Sequence variation at the interface of a nanobody modelled on a DUF1579 domain-containing protein

The target is a bacterial DUF1579 domain-containing protein, a member of a family named for a domain of unknown function; the sequence below may represent one domain of it. The binder is a nanobody, a single antibody domain that reaches its target mainly through three loops, CDR1, CDR2 and CDR3. Both chains are numbered sequentially from the first residue shown, not by an antibody scheme.

Target sequence: MRHLVFSLAALFAGLTTVAAAQNPPAPTPAPHPAAAAPQAGAKLADYAGTWDTKTMVGPKDSVVATYTLTVSADGKTWTRQFPNRDPIATRVLAFGGDSVVTETGPYQSVLRTGQMVTTWTTGHYHGKTMTGTFEAHYASGDVLKGKISATRR

Starting binder sequence: QVQLQESGGGLVQAGGSLRLSCAASGGTDIIGLMGWFRQAPGKEREFVAASDLLVDKTYYADSVRGRFTISRDNAKNTVYLEMNSLKPEDTAVYYCAAVLVGTIWGLRPENFNFWGQGTQVTVSS

The predicted pose of the binder on its target:
């Protein structure tokens, strides 16, 4: 995680007239959400409370798991708890506007018992609701993508 | 609760082809993996092929790789097994099976929570 993006040596050779400066040496659409600088107008404290969260996959938005997300009053401590499990610390990677990007894991998957997973979630806050997307990256290399929907108690 | 219904079995000459279908219906549980096992007379039930319904990944037993293809239609909750270059040793009852989201993930029979009744495939010499 400390080893960012300085291995870009080989790729600039095929430059076009306009895109030359943009051998976008770094801006790769990563499978996990890229961290973004904080943006004006949003505070993490705006997320404070306890959120009942559903995770959904597939074209019918099938609910495959639920959890509570607890955010401290100052917005700095985020905790995810699945039913009958110990709470898991959740890390805020970026926030701004109505959006937040978080990382949870590694933890034992609730969807594939016995497999370790790390999830990245992008949430968009609107009053007592939050909607967004997640990417679940299994230790095997498998990636599951889906949606979240949450309601603040 | 989940019910699996196979179709498409039958009698075919060696070198021929068949297509099996398995449709899932009923229940409130979410299926994460659907696949096929087979059991020949006097043998243990063995894995044939499976499709992961949540990610785009497929699995094949070595004995069928390159000859059988599993595919899916998510809108119909159905998986298909296209069987080509059939051999007499492919003769078996073919069972559709499913692994639920939230259970132990694997390709062994004990990992599969629901099973169809089976469809006979007979490959004559």
């Amino acid at each position: 995680m400390r080893h960012l993006v300085f291995s870009l040596a080989a790729l600039f050779a095929g430059l076009t007239t306009v895109a030359a400066a943009q051998n976008p040496p770094a801006p790769t659409p990563a499978p996990h959400p890229a961290a973004a600088a904080p943006q004006a107008g949003a505070k993490l404290a705006d997320y404070a409370g306890t959120w009942d969260t559903k995770t959904m996959v597939g074209p019918k938005d099938s609910v495959v798991a639920t959890y509570t997300l607890t955010v401290s009053a100052d917005g700095k401590t985020w905790t995810r708890q699945f039913p009958n499990r110990d709470p898991i610390a959740t890390r805020v990677l970026a926030f701004g506007g109505d959006s937040v990007v978080t990382e949870t894991g590694p933890y034992q998957s609730v969807l594939r018992t016995g497999q370790m997973v790390t999830t990245w979630t992008t949430g968009h806050y609107h009053g007592k609701t939050m909607t967004g997307t997640f990417e679940a990256h299994y230790a095997s290399g498998d990636v599951l993508k889906g949606k979240i929907s949450a309601t603040r108690r | 609760q989940v019910q699996l219904q196979e179709s498409g079995g039958g009698l075919v000459q060696a070198g021929g082809s068949l297509r099996l279908s398995c449709a899932a219906s009923g229940g409130t549980d979410i299926i994460g993996l659907m696949g096929w096992f087979r059991q020949a007379p006097g043998k243990e039930r063995e894995f044939v092929a499976a499709s992961d319904l949540l990610v785009d990944k497929t699995y094949y037993a070595d004995s069928v790789r390159g000859r059988f293809t599993i595919s899916r239609d998510n809108a119909k909750n159905t998986v298909y097994l296209e069987m080509n270059s059939l051999k007499p040793e492919d003769t078996a009852v073919y069972y559709c099976a499913a692994v639920l989201v939230g259970t132990i993930w694997g390709l062994r029979p004990e990992n599969f929570n629901f099973w169809g009744q089976g469809t006979q495939v007979t490959v004559s010499s």

The modelled site on the target combines strand residues (Val57, Ser62, Val64, Asp142, Val143 and Leu144) with loop residues (Gly58, Val110, Leu111, Arg112, Thr113 and Gln115). It therefore offers greasy patches beside one acidic and one basic side chain. In the starting complex, binder Ile30 in CDR1 lies against target Val64. In CDR2, binder Leu54 and Val55 cover target Leu144, while binder Asp52 and Lys57 form salt bridges with target Arg112 and Asp142 respectively. In CDR3, binder Val101 meets target Leu111, Gly102 and Thr103 form backbone hydrogen bonds with the 111–113 stretch, Ile104 rests on Thr113, and Trp105 covers Arg112.

Everything reported here, structures and outcomes alike, is computed: a structure prediction model's own judgement of the interface, not a laboratory measurement, labels each variant. "The parent sequence" means the best design so far, and it changes only when a variant is predicted to improve on it.

1. The Trp105Leu variant is predicted to bind the target much worse, so the parent sequence stands. Binder Trp105, in CDR3, covers target Arg112 in the parent. With leucine the model no longer places the complex reliably, so no replacement contact can be read. A likely reason is that leucine lacks the broad aromatic face that tryptophan offers to a positively charged side chain.

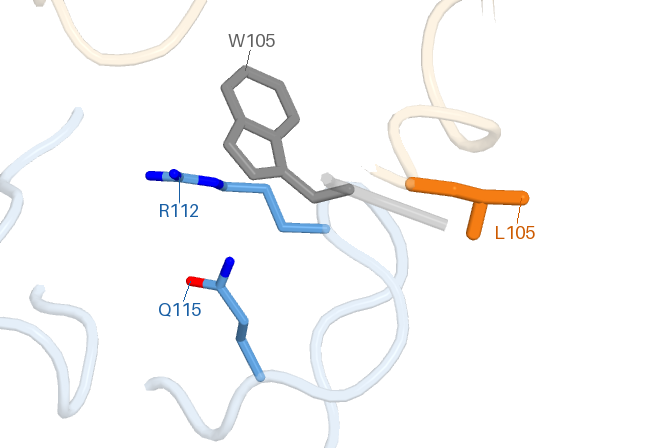
Close-up of Trp105Leu, with the old side chain in gray, the new one in orange, and target residues Arg112 and Gln115 in blue. Each close-up shows one of several predicted models, with close polar atoms joined by dashes; the description keeps to bonds found in a majority of the models.

2. Computationally, the binder carrying Asp52Glu binds far less favorably than the parent sequence, which is retained. Binder Asp52, in CDR2, forms a salt bridge with target Arg112 and also sits near target Asp142, a like charge. Glutamate keeps the negative charge, but its placement is not predicted with confidence. The extra length of the side chain is probably poorly accommodated here, since charge alone does not preserve the predicted binding.

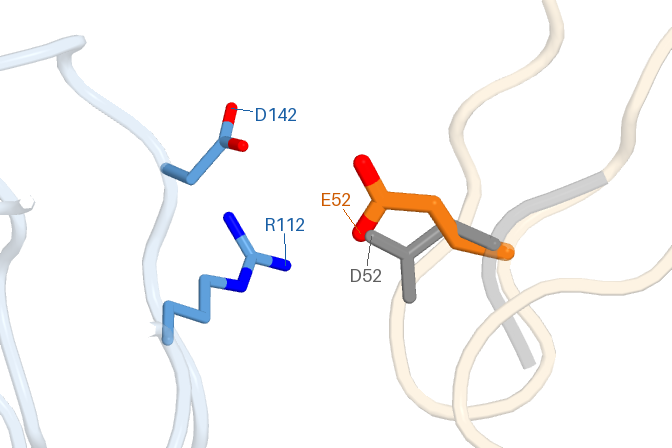
Close-up of Asp52Glu, laid onto the earlier design's pose, with target residues Arg112 and Asp142.

3. For Val55Ile, the model expects binding to rise, and the variant becomes the new parent sequence. Binder residue 55, in CDR2, touches only target Leu144 as valine; as isoleucine it reaches both Leu144 and Asp142. The pose shifts, and binder Asp52 is no longer recorded close to the like-charged Asp142, though it keeps its salt bridge with Arg112. The larger hydrophobic side chain plausibly fills the site better.

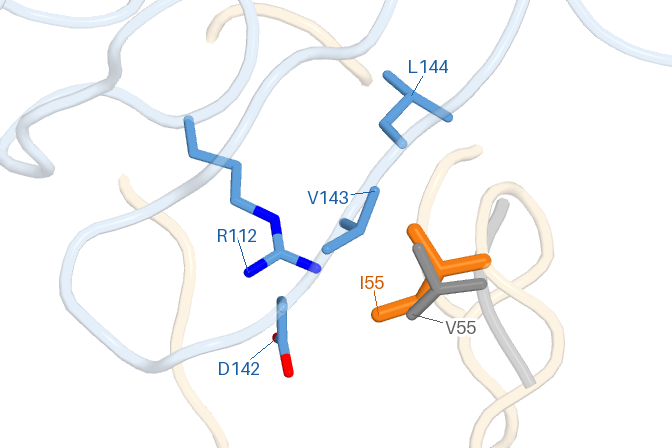
Close-up of Val55Ile, with target residues Arg112, Asp142, Val143 and Leu144.

4. Ile55Val/Ile104Asn against the parent sequence: the predicted advantage lies with the parent, which is kept. Valine at binder position 55 retains Leu144 but gives up the contact with Asp142, and binder Asp52 again sits near that like charge. In CDR3, asparagine at position 104 makes only slight contact with target Thr113 and Gly114, where isoleucine rested firmly on Thr113. A new backbone hydrogen bond from binder Thr103 to Thr113 does not offset the predicted loss. The first substitution undoes the previous gain, but the share due to Ile104Asn cannot be separated.

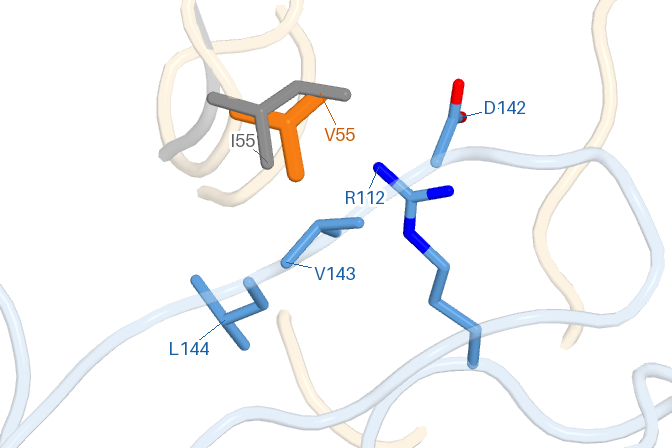
Close-up of Ile55Val from the double variant, with the old binder laid onto the new pose and target residues Arg112, Asp142, Val143 and Leu144.

5. The Leu54Phe variant is predicted to bind the target worse, and the parent sequence is unchanged. Binder Leu54, in CDR2, makes light contact with target Val57 and Leu144. Phenylalanine instead settles against Val57 and Val64, the pose shifts, and binder Thr103 gains a backbone hydrogen bond to Thr113. The contact with Leu144 is lost, perhaps because the aromatic ring is too bulky for the original arrangement, but the contacts alone do not fully account for the result.

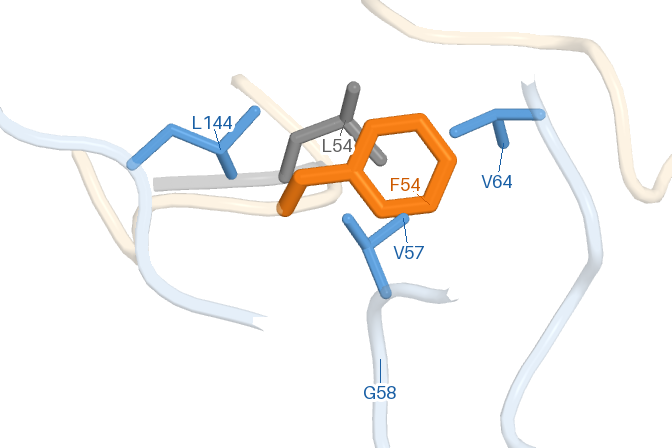
Close-up of Leu54Phe, with target residues Val57, Gly58, Val64 and Leu144.

6. Computationally, the binder carrying Ile30Trp binds far less favorably than the parent sequence, which remains in place. Binder Ile30, in CDR1, lies lightly against target Ser62, Val63 and Val64. Once tryptophan is introduced, the model cannot settle on a trustworthy arrangement. The inference is one of size: this edge of the interface appears to have little room for a large aromatic side chain.

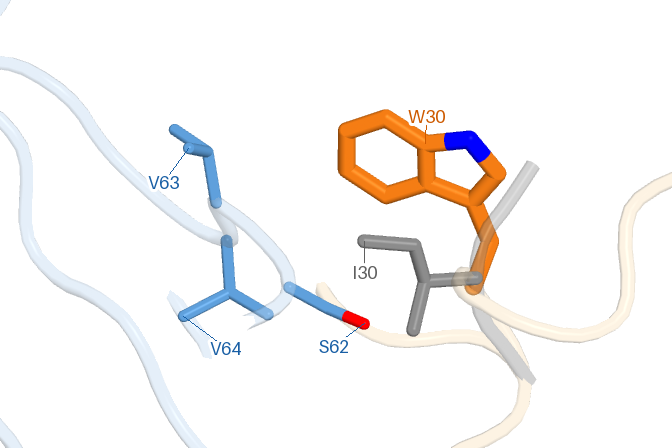
Close-up of Ile30Trp, with target residues Ser62, Val63 and Val64.

7. For Ile104Leu, the model expects binding to hold at about the same level, and the parent sequence is retained. Binder Ile104, in CDR3, rests on target Thr113; leucine touches that residue only lightly. The pose shifts, and neighboring Trp105 gains a backbone-to-backbone hydrogen bond with Thr113. The two side chains are similar in size and greasiness, which fits the small predicted effect, and the new hydrogen bond may compensate for the looser contact.

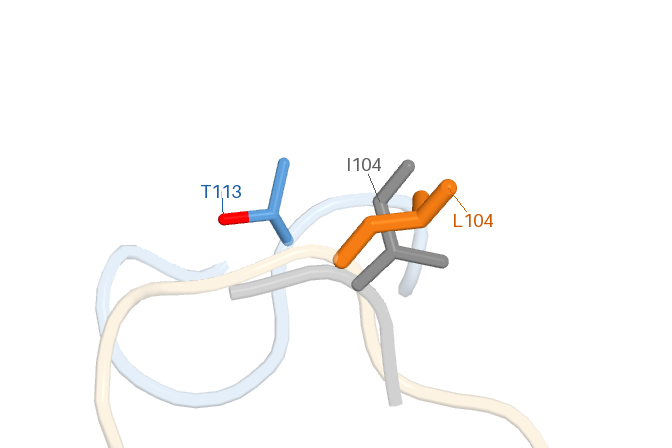
Close-up of Ile104Leu, with target residue Thr113.

8. Thr103Ile against the parent sequence: a large predicted advantage to the parent, which stays. Binder Thr103, in CDR3, pairs with target Thr113 through a backbone-to-backbone hydrogen bond. An isoleucine backbone could in principle do the same, yet the variant yields no dependable complex. Exchanging a small polar side chain for a larger, wholly hydrophobic one seems unsuitable beside this polar partner.

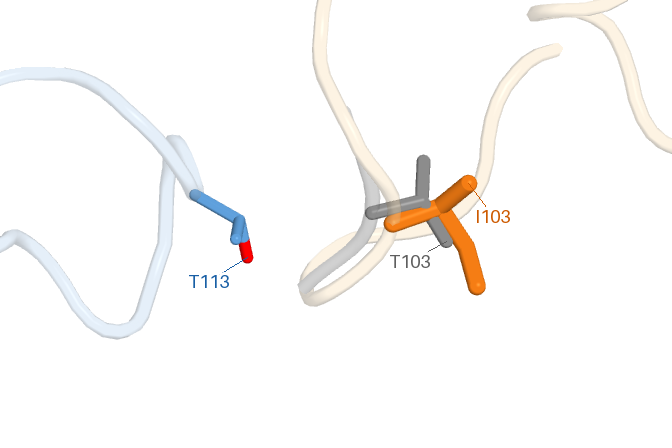
Close-up of Thr103Ile, with target residue Thr113.

9. The Leu54Ser/Gly102Tyr variant is predicted to bind the target much worse, leaving the parent sequence as it was. Binder Leu54 supplies light hydrophobic contact with target Val57 and Leu144, while binder Gly102, in CDR3, makes backbone hydrogen bonds with Leu111 and Thr113. Neither new residue has a reliably modelled position. Serine removes greasy surface and tyrosine adds bulk where there was no side chain; either could be harmful, and the pair does not show which matters more.

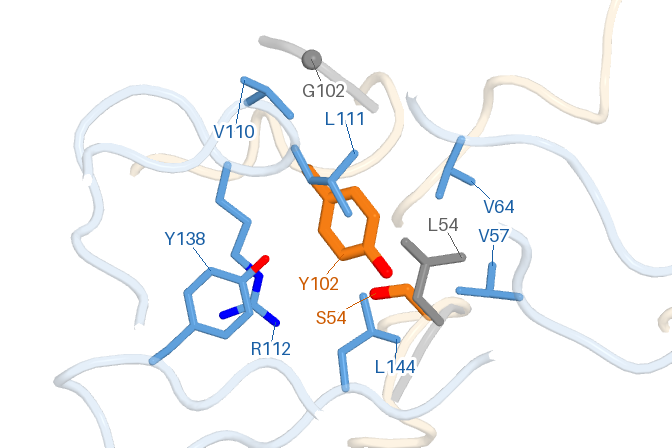
Close-up of Gly102Tyr/Leu54Ser, laid onto the earlier design's pose, with target residues Val57, Val64, Val110, Leu111, Arg112, Tyr138 and Leu144.

10. Computationally, the binder carrying Asp52Arg/Gly102Arg binds far less favorably than the parent sequence, which is kept. Binder Asp52 holds target Arg112 by a salt bridge, and binder Gly102 hydrogen-bonds through its backbone to Leu111 and Thr113. Confidence in the modelled complex disappears with the two arginines. At position 52 the substitution sets positive against positive, a probable source of repulsion, although the separate effect of Gly102Arg remains unknown.

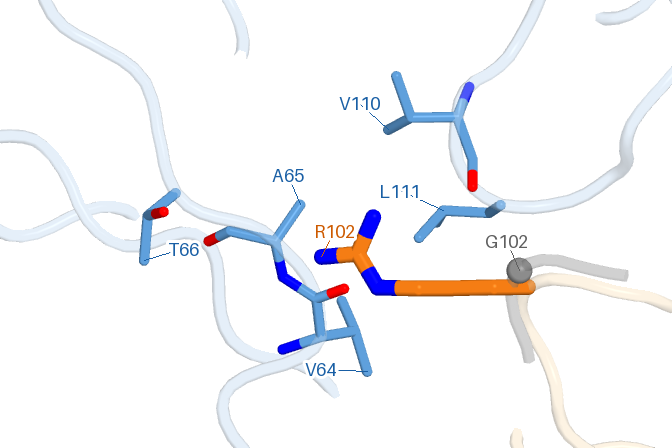
Close-up of Gly102Arg from the double variant, laid onto the earlier design's pose, with target residues Val64, Ala65, Thr66, Val110 and Leu111.

11. For Ile55Ala, the model expects binding to fall sharply, and the parent sequence stands. Binder Ile55 covers target Asp142 and Leu144 from CDR2. With alanine, the position of the binder on the target becomes uncertain. Alanine is still hydrophobic but much smaller, so the likeliest explanation is lost contact area. The valine and isoleucine results at this position point the same way.

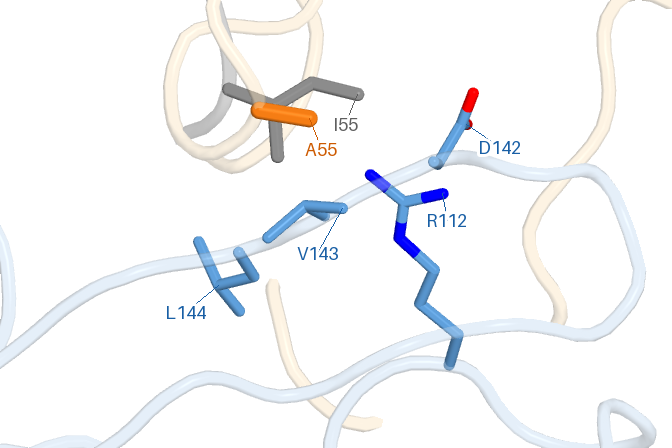
Close-up of Ile55Ala, with target residues Arg112, Asp142, Val143 and Leu144.

12. Asp52Glu/Leu54Ser against the parent sequence: a large predicted advantage to the parent, which is retained. The parent has the Asp52 salt bridge with target Arg112 and the light contact of Leu54 with Val57 and Leu144; the variant has no interface that can be read with confidence. Asp52Glu alone is already predicted to be strongly unfavorable in the earlier background, so the pair offers no clear measure of what Leu54Ser contributes.

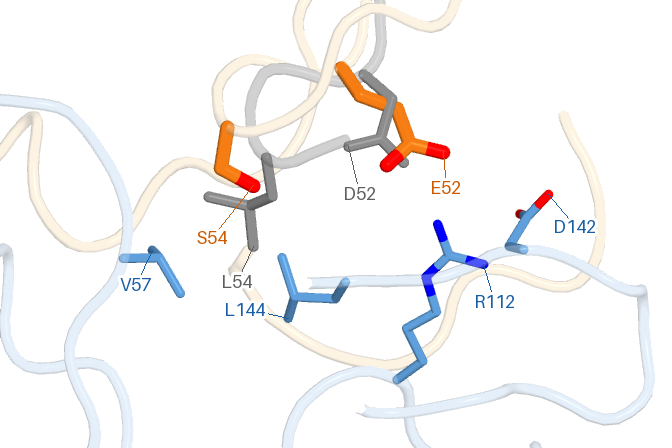
Close-up of Asp52Glu/Leu54Ser, laid onto the earlier design's pose, with target residues Val57, Arg112, Asp142 and Leu144.

13. The Thr103Leu variant is predicted to bind the target much worse, and the parent sequence is unchanged. As with isoleucine at this position, the backbone pairing between binder residue 103 and target Thr113 can no longer be confirmed, because the modelled complex is unreliable. Two different branched hydrophobic side chains thus fare alike, which suggests that bulk, greasiness or both are poorly tolerated here.

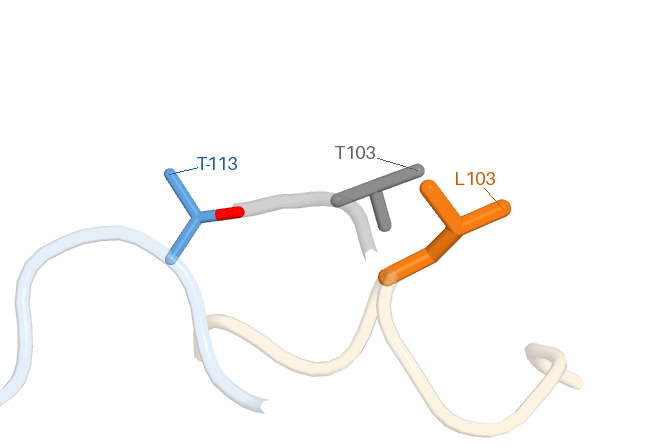
Close-up of Thr103Leu, with target residue Thr113.

14. Computationally, the binder carrying Lys57Asn binds far less favorably than the parent sequence, which stays. Binder Lys57, in CDR2, forms a salt bridge with target Asp142. Asparagine is polar but shorter and uncharged, so it cannot replace that charge pairing, and the model gives no firm placement for the variant. Loss of the positive charge is the simplest explanation.

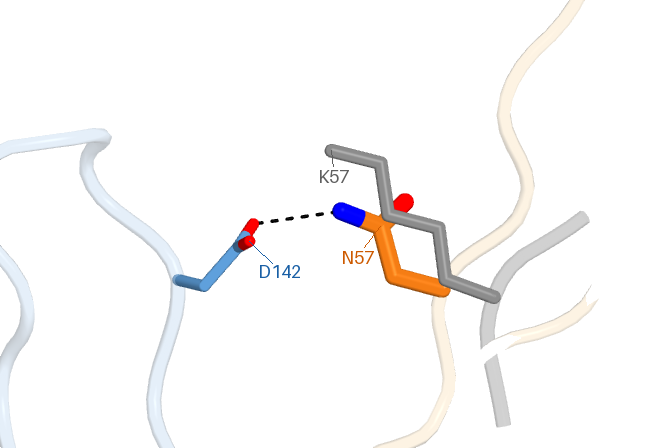
Close-up of Lys57Asn, with target residue Asp142.

15. For Thr103Ser/Ile104Lys, the model expects binding to rise, and the double variant becomes the new parent sequence. Binder Ser103 keeps the backbone pairing with target Thr113 and adds a further backbone hydrogen bond to it. Lys104 exchanges the hydrophobic contact of isoleucine for a backbone hydrogen bond to the same residue. The pose shifts, and binder Val101 now also reaches Val64. Serine preserves a small, polar character at position 103, but the gain belongs to the pair and cannot be assigned to either substitution.

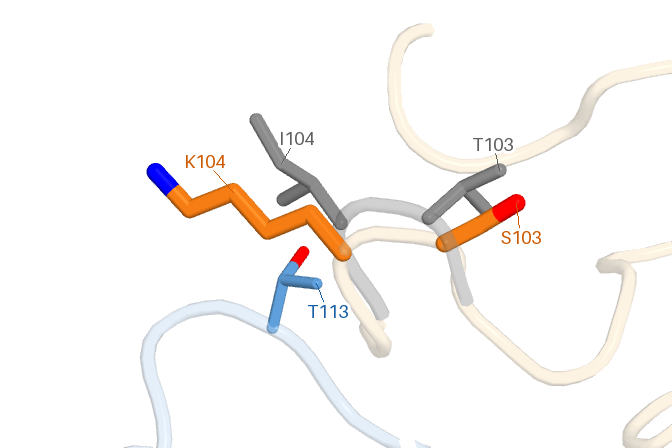
Close-up of Thr103Ser/Ile104Lys, with target residue Thr113.

16. Ile30Val against the parent sequence: the predicted advantage goes to the variant, which replaces the parent. In this background binder Ile30 touches target Ser62 and Val64; valine keeps Val64 and drops Ser62. A slightly smaller hydrophobic side chain may suit this edge of the site, but the contacts show a loss rather than a gain and do not explain the improvement.

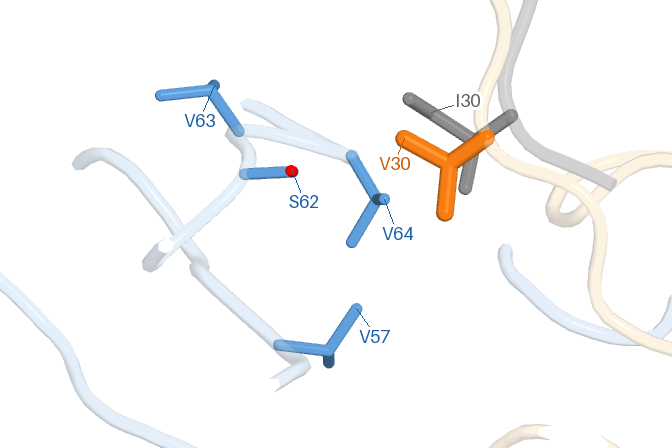
Close-up of Ile30Val, with target residues Val57, Ser62, Val63 and Val64.

The best design overall is this last variant, which carries Ile30Val, Val55Ile, Thr103Ser and Ile104Lys relative to the starting sequence. It is predicted to bind much better than the start, with moderate confidence in its modelled interface.

Final binder sequence: QVQLQESGGGLVQAGGSLRLSCAASGGTDVIGLMGWFRQAPGKEREFVAASDLLIDKTYYADSVRGRFTISRDNAKNTVYLEMNSLKPEDTAVYYCAAVLVGSKWGLRPENFNFWGQGTQVTVSS

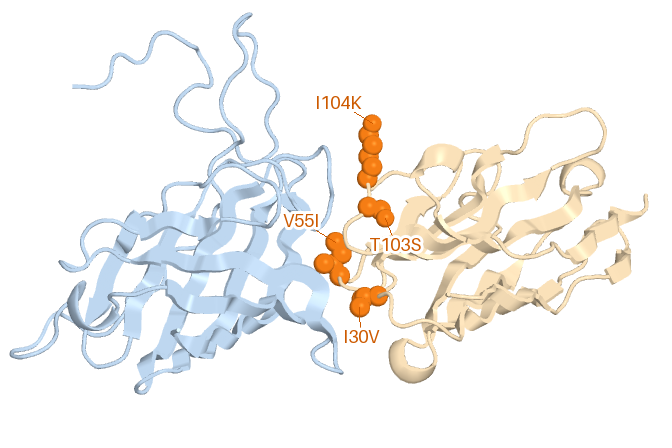
The whole final complex, with the target in pale blue, the binder in pale orange, and the side chains that differ from the start shown as orange spheres.

For this target, the predictions favor a binder that matches charge and fills the greasy patches without crowding them. In CDR2, position 52 calls for a short acidic side chain facing target Arg112; glutamate is predicted to be much worse, and arginine fails as part of a pair. Position 57 calls for a positive charge facing Asp142, which asparagine cannot supply. Position 55 favors isoleucine over valine, and alanine appears too small. Leucine remains the best residue tried at position 54: phenylalanine is predicted to be worse, while serine appears only in unfavorable pairs and is not tested alone.

In CDR1, position 30 favors a modest hydrophobic side chain against Val64, with valine ahead of isoleucine and tryptophan best avoided. In CDR3, Trp105 appears important over Arg112, at least when compared with leucine. Position 102 remains glycine; tyrosine and arginine each coincide with a large predicted loss, but always beside a second substitution. Position 103 favors a small polar residue next to Thr113, not isoleucine or leucine. Position 104 is more permissive: leucine is about as good as isoleucine, and lysine is accepted alongside Ser103, whereas asparagine appears only in a weaker pair. These preferences remain predictions until binding is tested experimentally.